# Designing a minibinder for YbeY

Target, the bacterial endoribonuclease YbeY: MSSFTFTVHKPASIRYPQKLLNRLQEMLKQHDIARRKNVHASLVWVGEKRMARLQAAYRGKSAATNVLTFPYERVGDSYQTDIVLCRNVIAKDAKKRKVTLEQETTHLILHGLLHVLGFEHHTARGRMKMETLEQMLLEDIFGRSFKDLHGISDGA

Starting design, an 88-residue minibinder: SREILEKALDLVRSENPSFVLLYVLFDEAEEEEKKKNPKAAEKVRKMREIAAGILAYAAGGSNKPKAADIEKTKRELREKLEKLLAAA

Backbone model:
């Protein structure tokens, strides 16, 4: 049995419904994605300038990216990560991929959670397994409004 | 920016604070204080650098921040925040 919990920090101008996080949390539990692990993710929305500063400070890169993940040392079966999201970059990606901003954002959050849990996508097999799981969960979350999602960029 | 700093204090008092969120809160608070209270802004900048140190440490060695380093940093930030808020 696994649990996923979230802390959210975003400006009032950022729209991301709590009900999507509740659905993600529910679907992750139903599919027992983490088995016996407990994951707490802090979701932090930032603008492009602050994202670029975080990339420079942590990754040695200067451009804003869609997502950054900051994992913490595991304590027993407890995992903690920060997931940093940049709305404007995600919106550009969502437009290119022809999905909604909410769909792309939820996909990136899910992708980051799977990474923290040790799913990998460096091999073709690992990538296919991870993408298949992501597609299944996102179809459960978004239902009939969701169409095929293709692989997203690795924003690790 | 008392509201932002009080949020940061609540966060640093919690069991498992997000240091990215602390960094962001300090960055926002510093920006608000720069023109009207440069001395307070400088104190906030130093706290942001302390939070950034946890993040840079993790990035620099494939190591994640260790529990002991996190607890030491939480105590330091808590003390600085309490002092700053009491003076305001």
């Amino acid at each position: 049995m696994s649990s996923f919990t979230f802390t959210v920090h975003k400006p009032a101008s950022i729209r991301y419904p709590q009900k999507l996080l509740n659905r993600l949390q529910e679907m992750l539990k139903q599919h027992d994605i983490a088995r016996r692990k407990n994951v707490h993710a802090s979701l932090v929305w930032v603008g492009e300038k602050r994202m670029a500063r975080l990339q420079a400070a942590y990754r040695g890169k200067s451009a804003a990216t869609n997502v950054l993940t900051f994992p913490y040392e595991r304590v027993g079966d407890s995992y903690q990560t920060d997931i940093v999201l940049c709305r404007n970059v995600i919106a550009k990606d969502a437009k290119k991929r022809k999905v909604t901003l909410e769909q792309e954002t939820t996909h990136l959050i899910l992708h980051g959670l799977l990474h923290v849990l040790g799913f990998e996508h460096h091999t073709a097999r690992g990538r296919m397994k991870m993408e298949t799981l992501e597609q299944m969960l996102l179809e459960d979350i978004f239902g009939r409004s969701f169409k095929d999602l293709h692989g997203i960029s690795d924003g690790a | 920016s008392r509201e932002i700093l009080e949020k940061a204090l609540d966060l640093v008092r919690s069991e498992n604070p997000s240091f990215v969120l602390l960094y962001v809160l300090f960055d926002e608070a510093e920006e608000e204080e720069k023109k009207k209270n440069p001395k307070a802004a400088e104190k906030v900048r130093k706290m942001r650098e302390i939070a950034a140190g946890i993040l840079a440490y993790a990035a620099g060695g494939s190591n994640k921040p260790k529990a002991a380093d996190i607890e030491k940093t939480k105590r330091e930030l808590r003390e600085k925040l309490e002092k700053l808020l009491a003076a305001a």

The target's site combines strands carrying His9, Val44, Phe70, Gln80, Asp82 and Val84, a helical stretch with Arg50, Arg53, Leu54 and Tyr58, and a loop with Tyr72 and Glu73. The binder meets it mainly through helices 2 and 3 and nearby loops. Every structure and binding outcome here is computed, not measured.

Each variant mutates the working design, the best binder so far, and is compared with it.

## 1. L55I and A59V

Q: What do two β-branched side chains in helix 3, L55I and A59V, do?

A: Predicted binding is about unchanged. Ile55 touches the target's Tyr58 and Phe70 as leucine does, and Val59 reaches both rings, where alanine only grazes Tyr58. However, the binder shifts and loses backbone hydrogen bonds to the target's Gln80 and Tyr72, perhaps cancelling the gain.

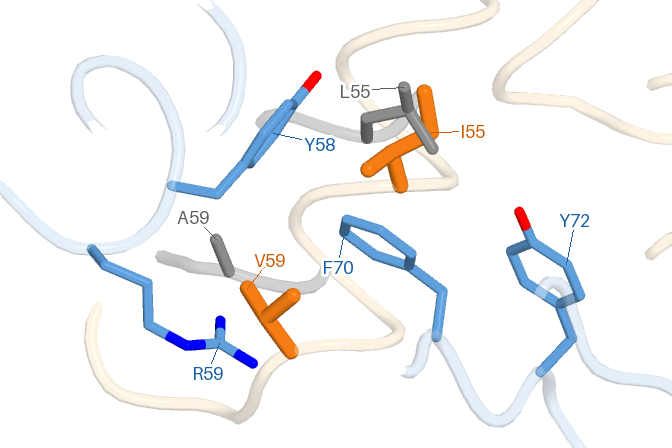
L55I and A59V near the target's Tyr58 and Phe70, with old side chains gray, new ones orange and target residues blue. Here and below, any dashes link polar atoms that lie close in one sampled model; the text goes by what most predictions agree on, which may be fewer bonds.

## 2. L25T and A59V

Q: What if A59V comes with L25T in helix 2?

A: The pair is predicted to be harmless, but no help. Thr25 gives up leucine's faint contact with the target's His9, while Val59 meets the target's Phe70 and Tyr72. The binder again shifts, trading some contacts for others.

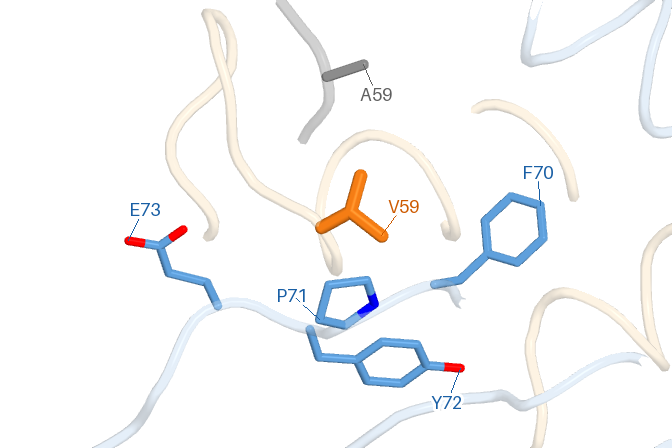
A59V near the target's Phe70 and Tyr72, with the old binder laid onto the new pose.

## 3. V20H and L55V

Q: How do V20H and L55V, both facing the target's Phe70, fare?

A: The modelled interaction gets weaker. His20 adds a hydrogen bond to the target's Asp82 but loses valine's contact with Val44, and the shorter Val55 no longer reaches the target's Phe70. Lost nonpolar packing may outweigh the new bond.

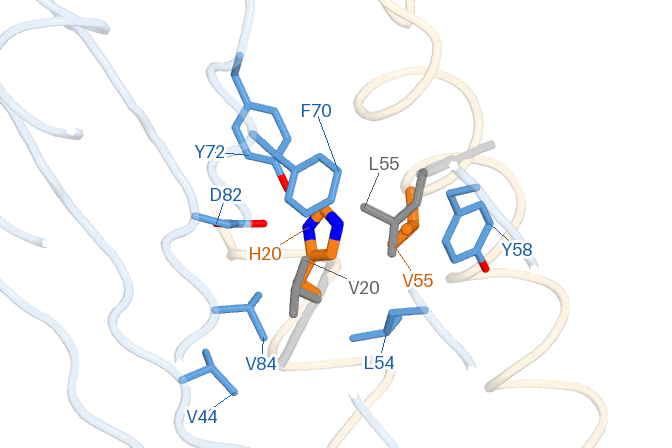
V20H and L55V among the target's Val44, Tyr58, Phe70 and Asp82.

## 4. V20A and Y23W

Q: What happens when helix 2 takes both V20A and Y23W?

A: This variant is predicted to bind better and becomes the working design. Ala20 gives up valine's contacts with the target's Val44, Phe70 and Val84 but keeps its backbone hydrogen bond to Asp82. Where tyrosine touches only the target's Leu54, Trp23 also covers Arg50 and Arg53. A broad aromatic ring suits arginine side chains, though neither mutation is tested alone.

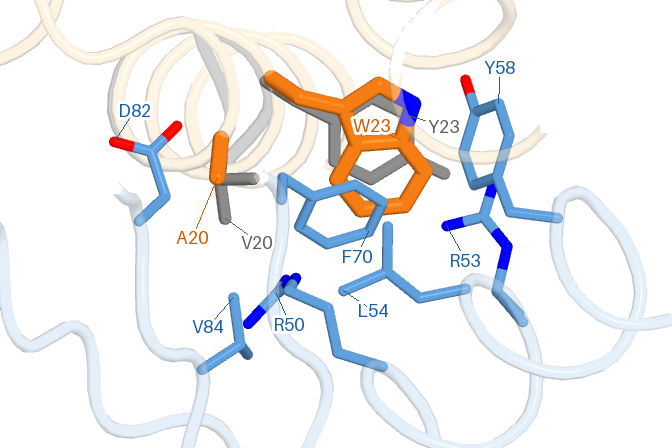
V20A and Y23W with the target's Arg50, Arg53, Leu54 and Asp82.

## 5. W23F and K64P

Q: How does W23F fare alongside the loop mutation K64P?

A: The modelled interaction holds about steady, so neither is kept. The smaller Phe23 loses the target's Arg50 but retains Arg53 and Leu54. Pro64 loses the target's Pro71 while staying against Tyr72 and Glu73, and the binder's Ala67 gains a backbone hydrogen bond to that glutamate.

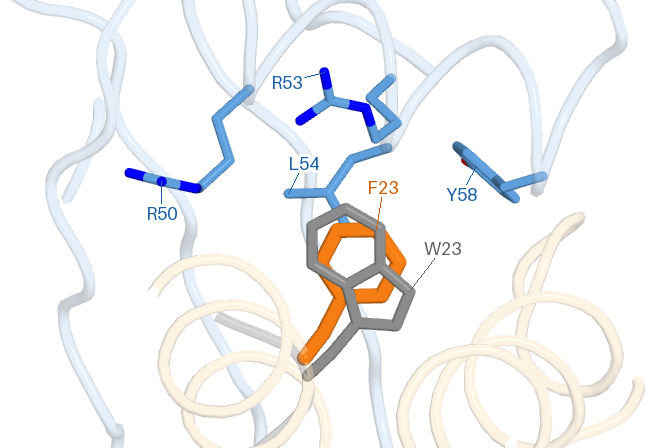
W23F beside the target's Arg50, Arg53 and Leu54.

## 6. N16I and F19Y

Q: What follows from N16I and F19Y, at the approach to helix 2?

A: Predicted binding hardly moves. Ile16 exchanges a backbone hydrogen bond to the target's Gln80 for packing against His40 and Gln80. Tyr19 still rests on the target's Tyr72 but loses the backbone bond to it, and its added hydroxyl finds no target partner.

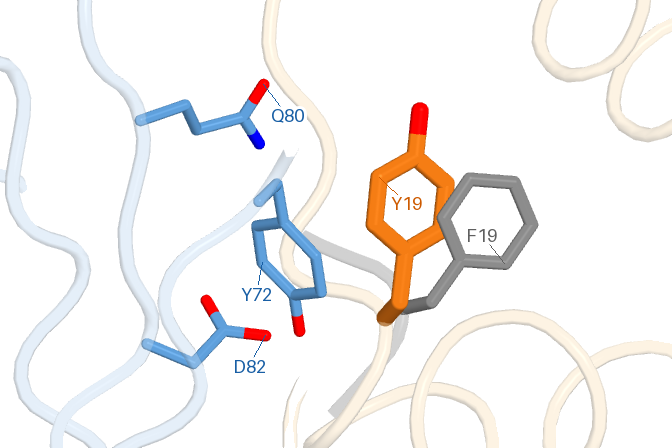
F19Y with the target's Tyr72, Gln80 and Asp82.

## 7. K7R and W23F

Q: And if W23F is paired with K7R in helix 1?

A: The pair is predicted to be neutral. Arg7 hydrogen-bonds to the target's His9 just as lysine does, and Phe23 again lets go of the target's Arg50. That particular ring contact appears dispensable.

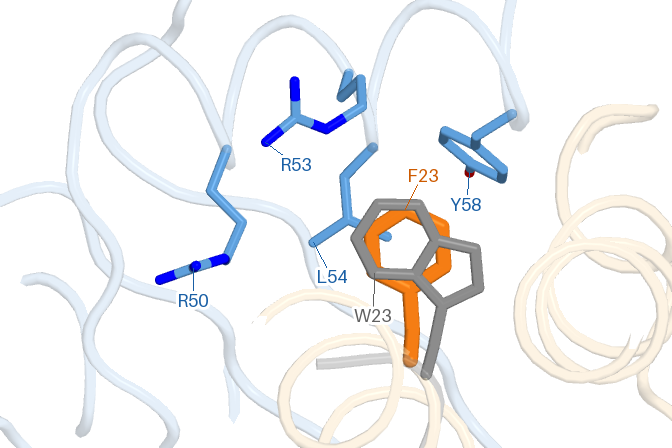
W23F near the target's Arg50, Arg53, Leu54 and Tyr58.

## 8. L21Q and L55F

Q: What comes of L21Q in helix 2 with L55F in helix 3?

A: The result is a better predicted binder and the new working design. Gln21, though polar, keeps leucine's contacts with the target's His9 and Val44. Phe55 stays on the target's Phe70 and swaps Tyr58 for Leu54. Elsewhere, the binder's Leu11 meets the target's His9, and the binder's Tyr57 hydrogen-bonds to the backbone of the target's Pro71. These indirect gains may contribute.

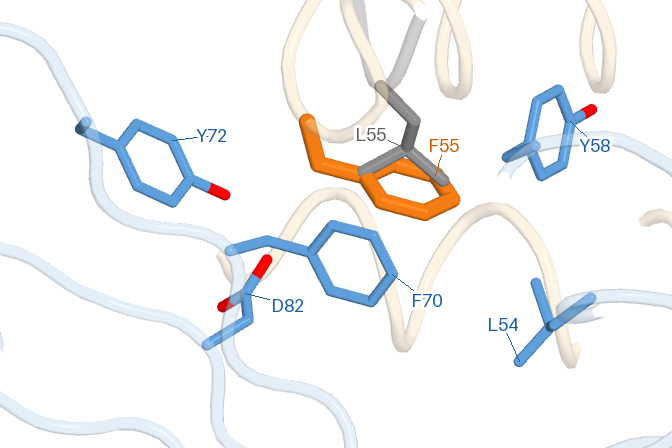
L55F among the target's Leu54, Tyr58 and Phe70.

## 9. A20W and Q21I

Q: What is the effect of A20W and Q21I, neighbours in helix 2?

A: Predicted binding stays level, and the working design stands. Trp20 reaches the target's Leu54, Tyr58, Phe70 and Val84, while Ile21 repeats glutamine's contacts. Meanwhile the binder's Trp23 loses its hydrogen bond and packing with the target's Tyr58, so the two tryptophans may compete for space.

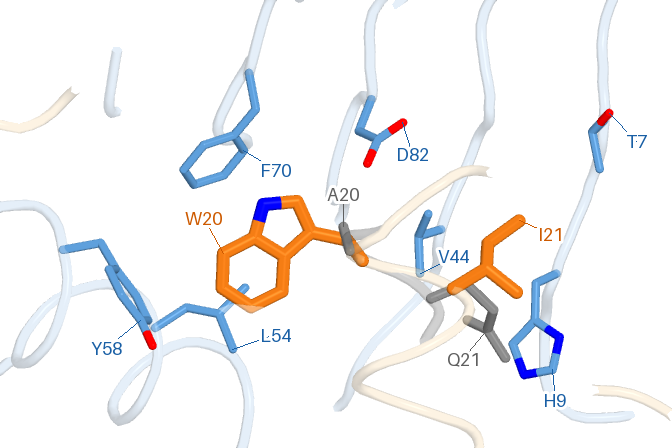
A20W and Q21I with the target's His9, Val44, Tyr58 and Phe70.

## 10. L11F and P17S

Q: What about L11F in helix 1 and P17S in the following loop?

A: Together they are predicted to impair binding. Phe11 touches the target's His9 as leucine does, but Ser17 lacks proline's backbone hydrogen bond to the target's Gln80. Proline's rigidity may help position this loop.

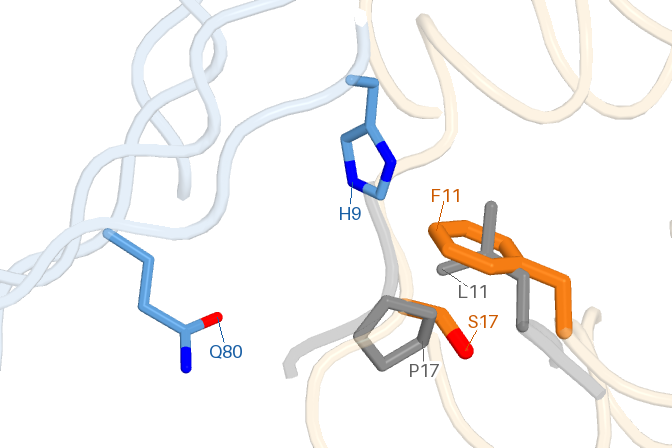
P17S and L11F near the target's His9 and Gln80.

## 11. L11K and N16D

Q: How does the same region respond to the charges of L11K and N16D?

A: The variant is a poorer predicted binder. Lys11 still lies against the target's His9, but Asp16 only brushes the target's Gln80, where asparagine sits snugly. Neither charge forms a salt bridge with the target to repay the likely cost of shedding water.

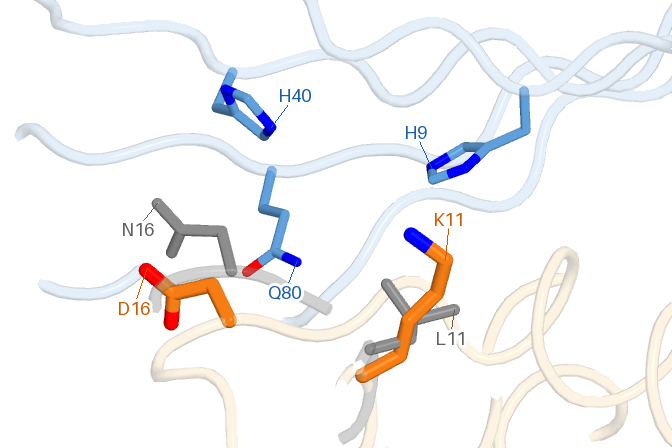
N16D and L11K beside the target's His9, His40 and Gln80.

## 12. A20Y, W23Q, A52I and Y57W

Q: What do A20Y and W23Q in helix 2 do alongside A52I and Y57W in helix 3?

A: The modelled interaction gets much weaker. Gln23 abandons tryptophan's contacts with the target's Arg53, Leu54 and Tyr58 and scarcely reaches Arg50. Trp57 loses tyrosine's hydrogen bond to the target's Pro71. Tyr20 adds nonpolar contacts and Ile52 a backbone bond to the target's Tyr58, evidently too little. Losing the ring at 23 is a plausible cause, but is not isolated.

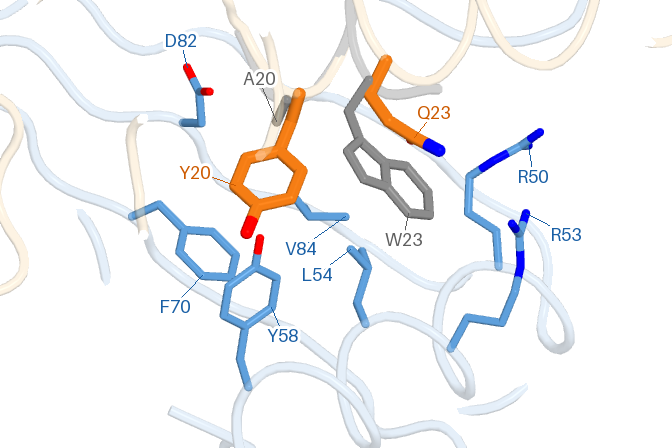
A20Y and W23Q with the target's Arg50, Arg53, Leu54 and Phe70.

## 13. V24K and I70T

Q: What happens with V24K in helix 2 and I70T in helix 4?

A: The variant is predicted to bind far worse, and its placement is too uncertain for contacts to be read. In the working design, Val24 leans on the target's Arg50 and Ile70 on the target's Tyr72. Lysine could be repelled by the arginine, and threonine offers the ring less nonpolar surface, but both explanations are conjecture.

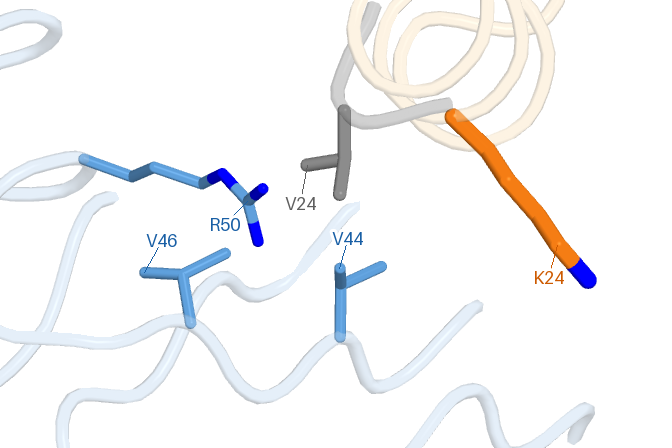
V24K near the target's Val44, Val46 and Arg50.

## 14. A56I and P65D

Q: How do A56I in helix 3 and P65D in the next loop fare?

A: They are predicted to be harmless, without gain. Ile56 adds the target's Ala57 to alanine's contact with Tyr58, but the binder's Trp23 and Ala52 lose that tyrosine. Asp65 gives up only a marginal contact with the target's Glu73.

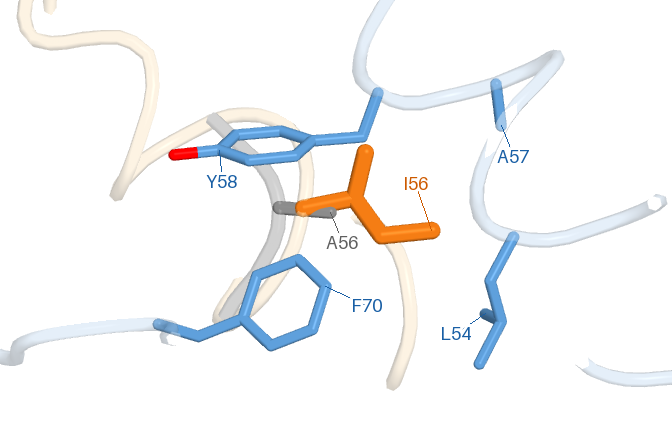
A56I beside the target's Ala57 and Tyr58.

## 15. L11F and K64I

Q: What if L11F is combined with K64I?

A: The combination is predicted to be harmful. Phe11 keeps the target's His9, and Ile64 keeps the target's Pro71, Tyr72 and Glu73, so their own contacts do not explain it. As in variant 10, which shares L11F, the backbone bond from binder position 17 to the target's Gln80 disappears.

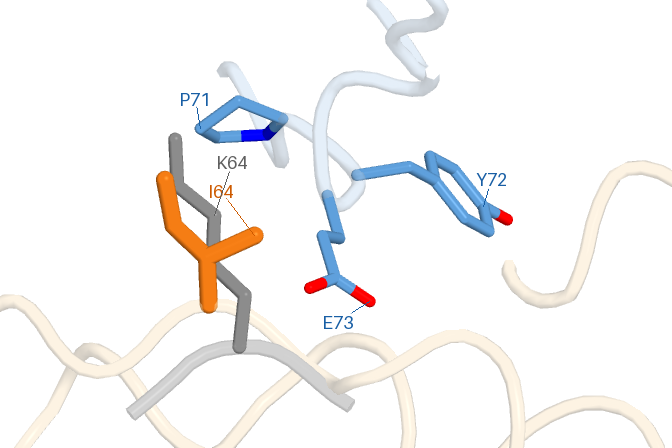
K64I against the target's Pro71, Tyr72 and Glu73.

## 16. P38K, F55L, K64P and R78E

Q: What results from P38K, F55L, K64P and R78E together?

A: They are predicted to improve binding and are carried forward. The restored Leu55 touches the target's Tyr58 and Phe70, while Pro64 lies against the target's Tyr72 and Glu73, possibly stiffening its own loop. The binder's Phe19 and Ala52 gain backbone bonds to the target's Asp82 and Tyr58, respectively. Positions 38 and 78 have no lasting target contact before or after, and no single mutation can be credited.

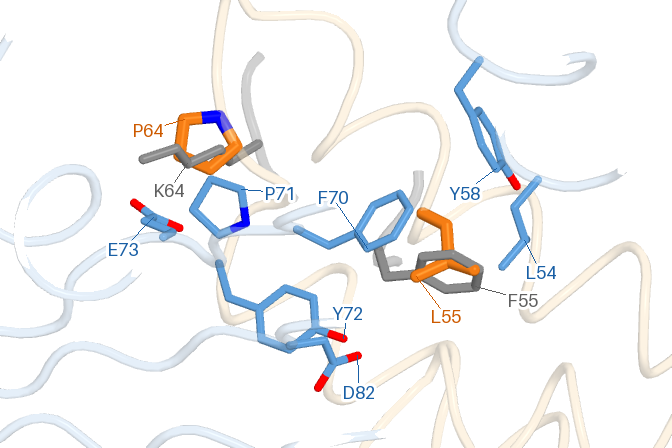
F55L and K64P with the target's Tyr58, Phe70, Tyr72 and Glu73.

## What this target wants

Variant 16 is the overall best: SREILEKALDLVRSENPSFAQLWVLFDEAEEEEKKKNKKAAEKVRKMREIAAGILAYAAGGSNPPKAADIEKTKRELEEKLEKLLAAA

It differs from the start by V20A, L21Q, Y23W, P38K, K64P and R78E, and is predicted to bind far better, with a confidently modelled interface.

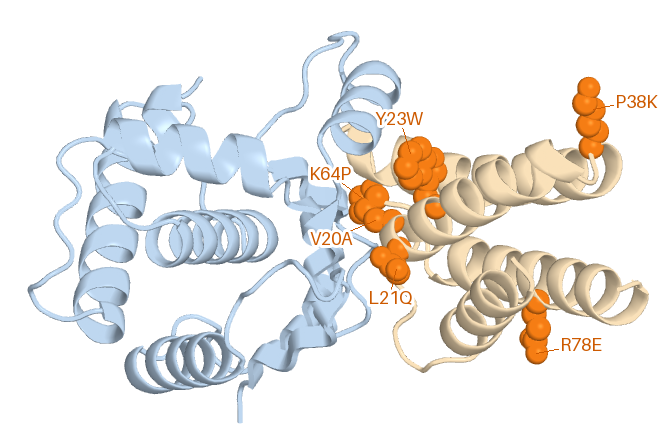
The final complex, with the target pale blue, the binder pale orange and side chains that differ from the start as orange spheres.

The predictions favor an aromatic ring at binder position 23, tryptophan or phenylalanine, against the target's Arg53 and Leu54. The binder's acidic Asp27, Glu28 and Glu31 complement the target's Arg50, with Asp27 also reaching Arg53. Binder positions 18 to 20 hydrogen-bond to the target's Asp82, largely through the backbone, so alanine suffices at 20.

Nonpolar binder side chains cover the target's aromatic rings: Leu55 and Ala59 on Tyr58 and Phe70, and Phe19, Pro64 and Ile70 on Tyr72. The binder's Leu11 and Gln21 meet the target's His9.

The models caution against replacing the binder's Leu11 or Pro17, placing aspartate at 16, histidine at 20 or valine at 55, removing the ring at 23, and pairing lysine at 24 with threonine at 70. Each warning comes from combined mutations, so individual blame remains uncertain.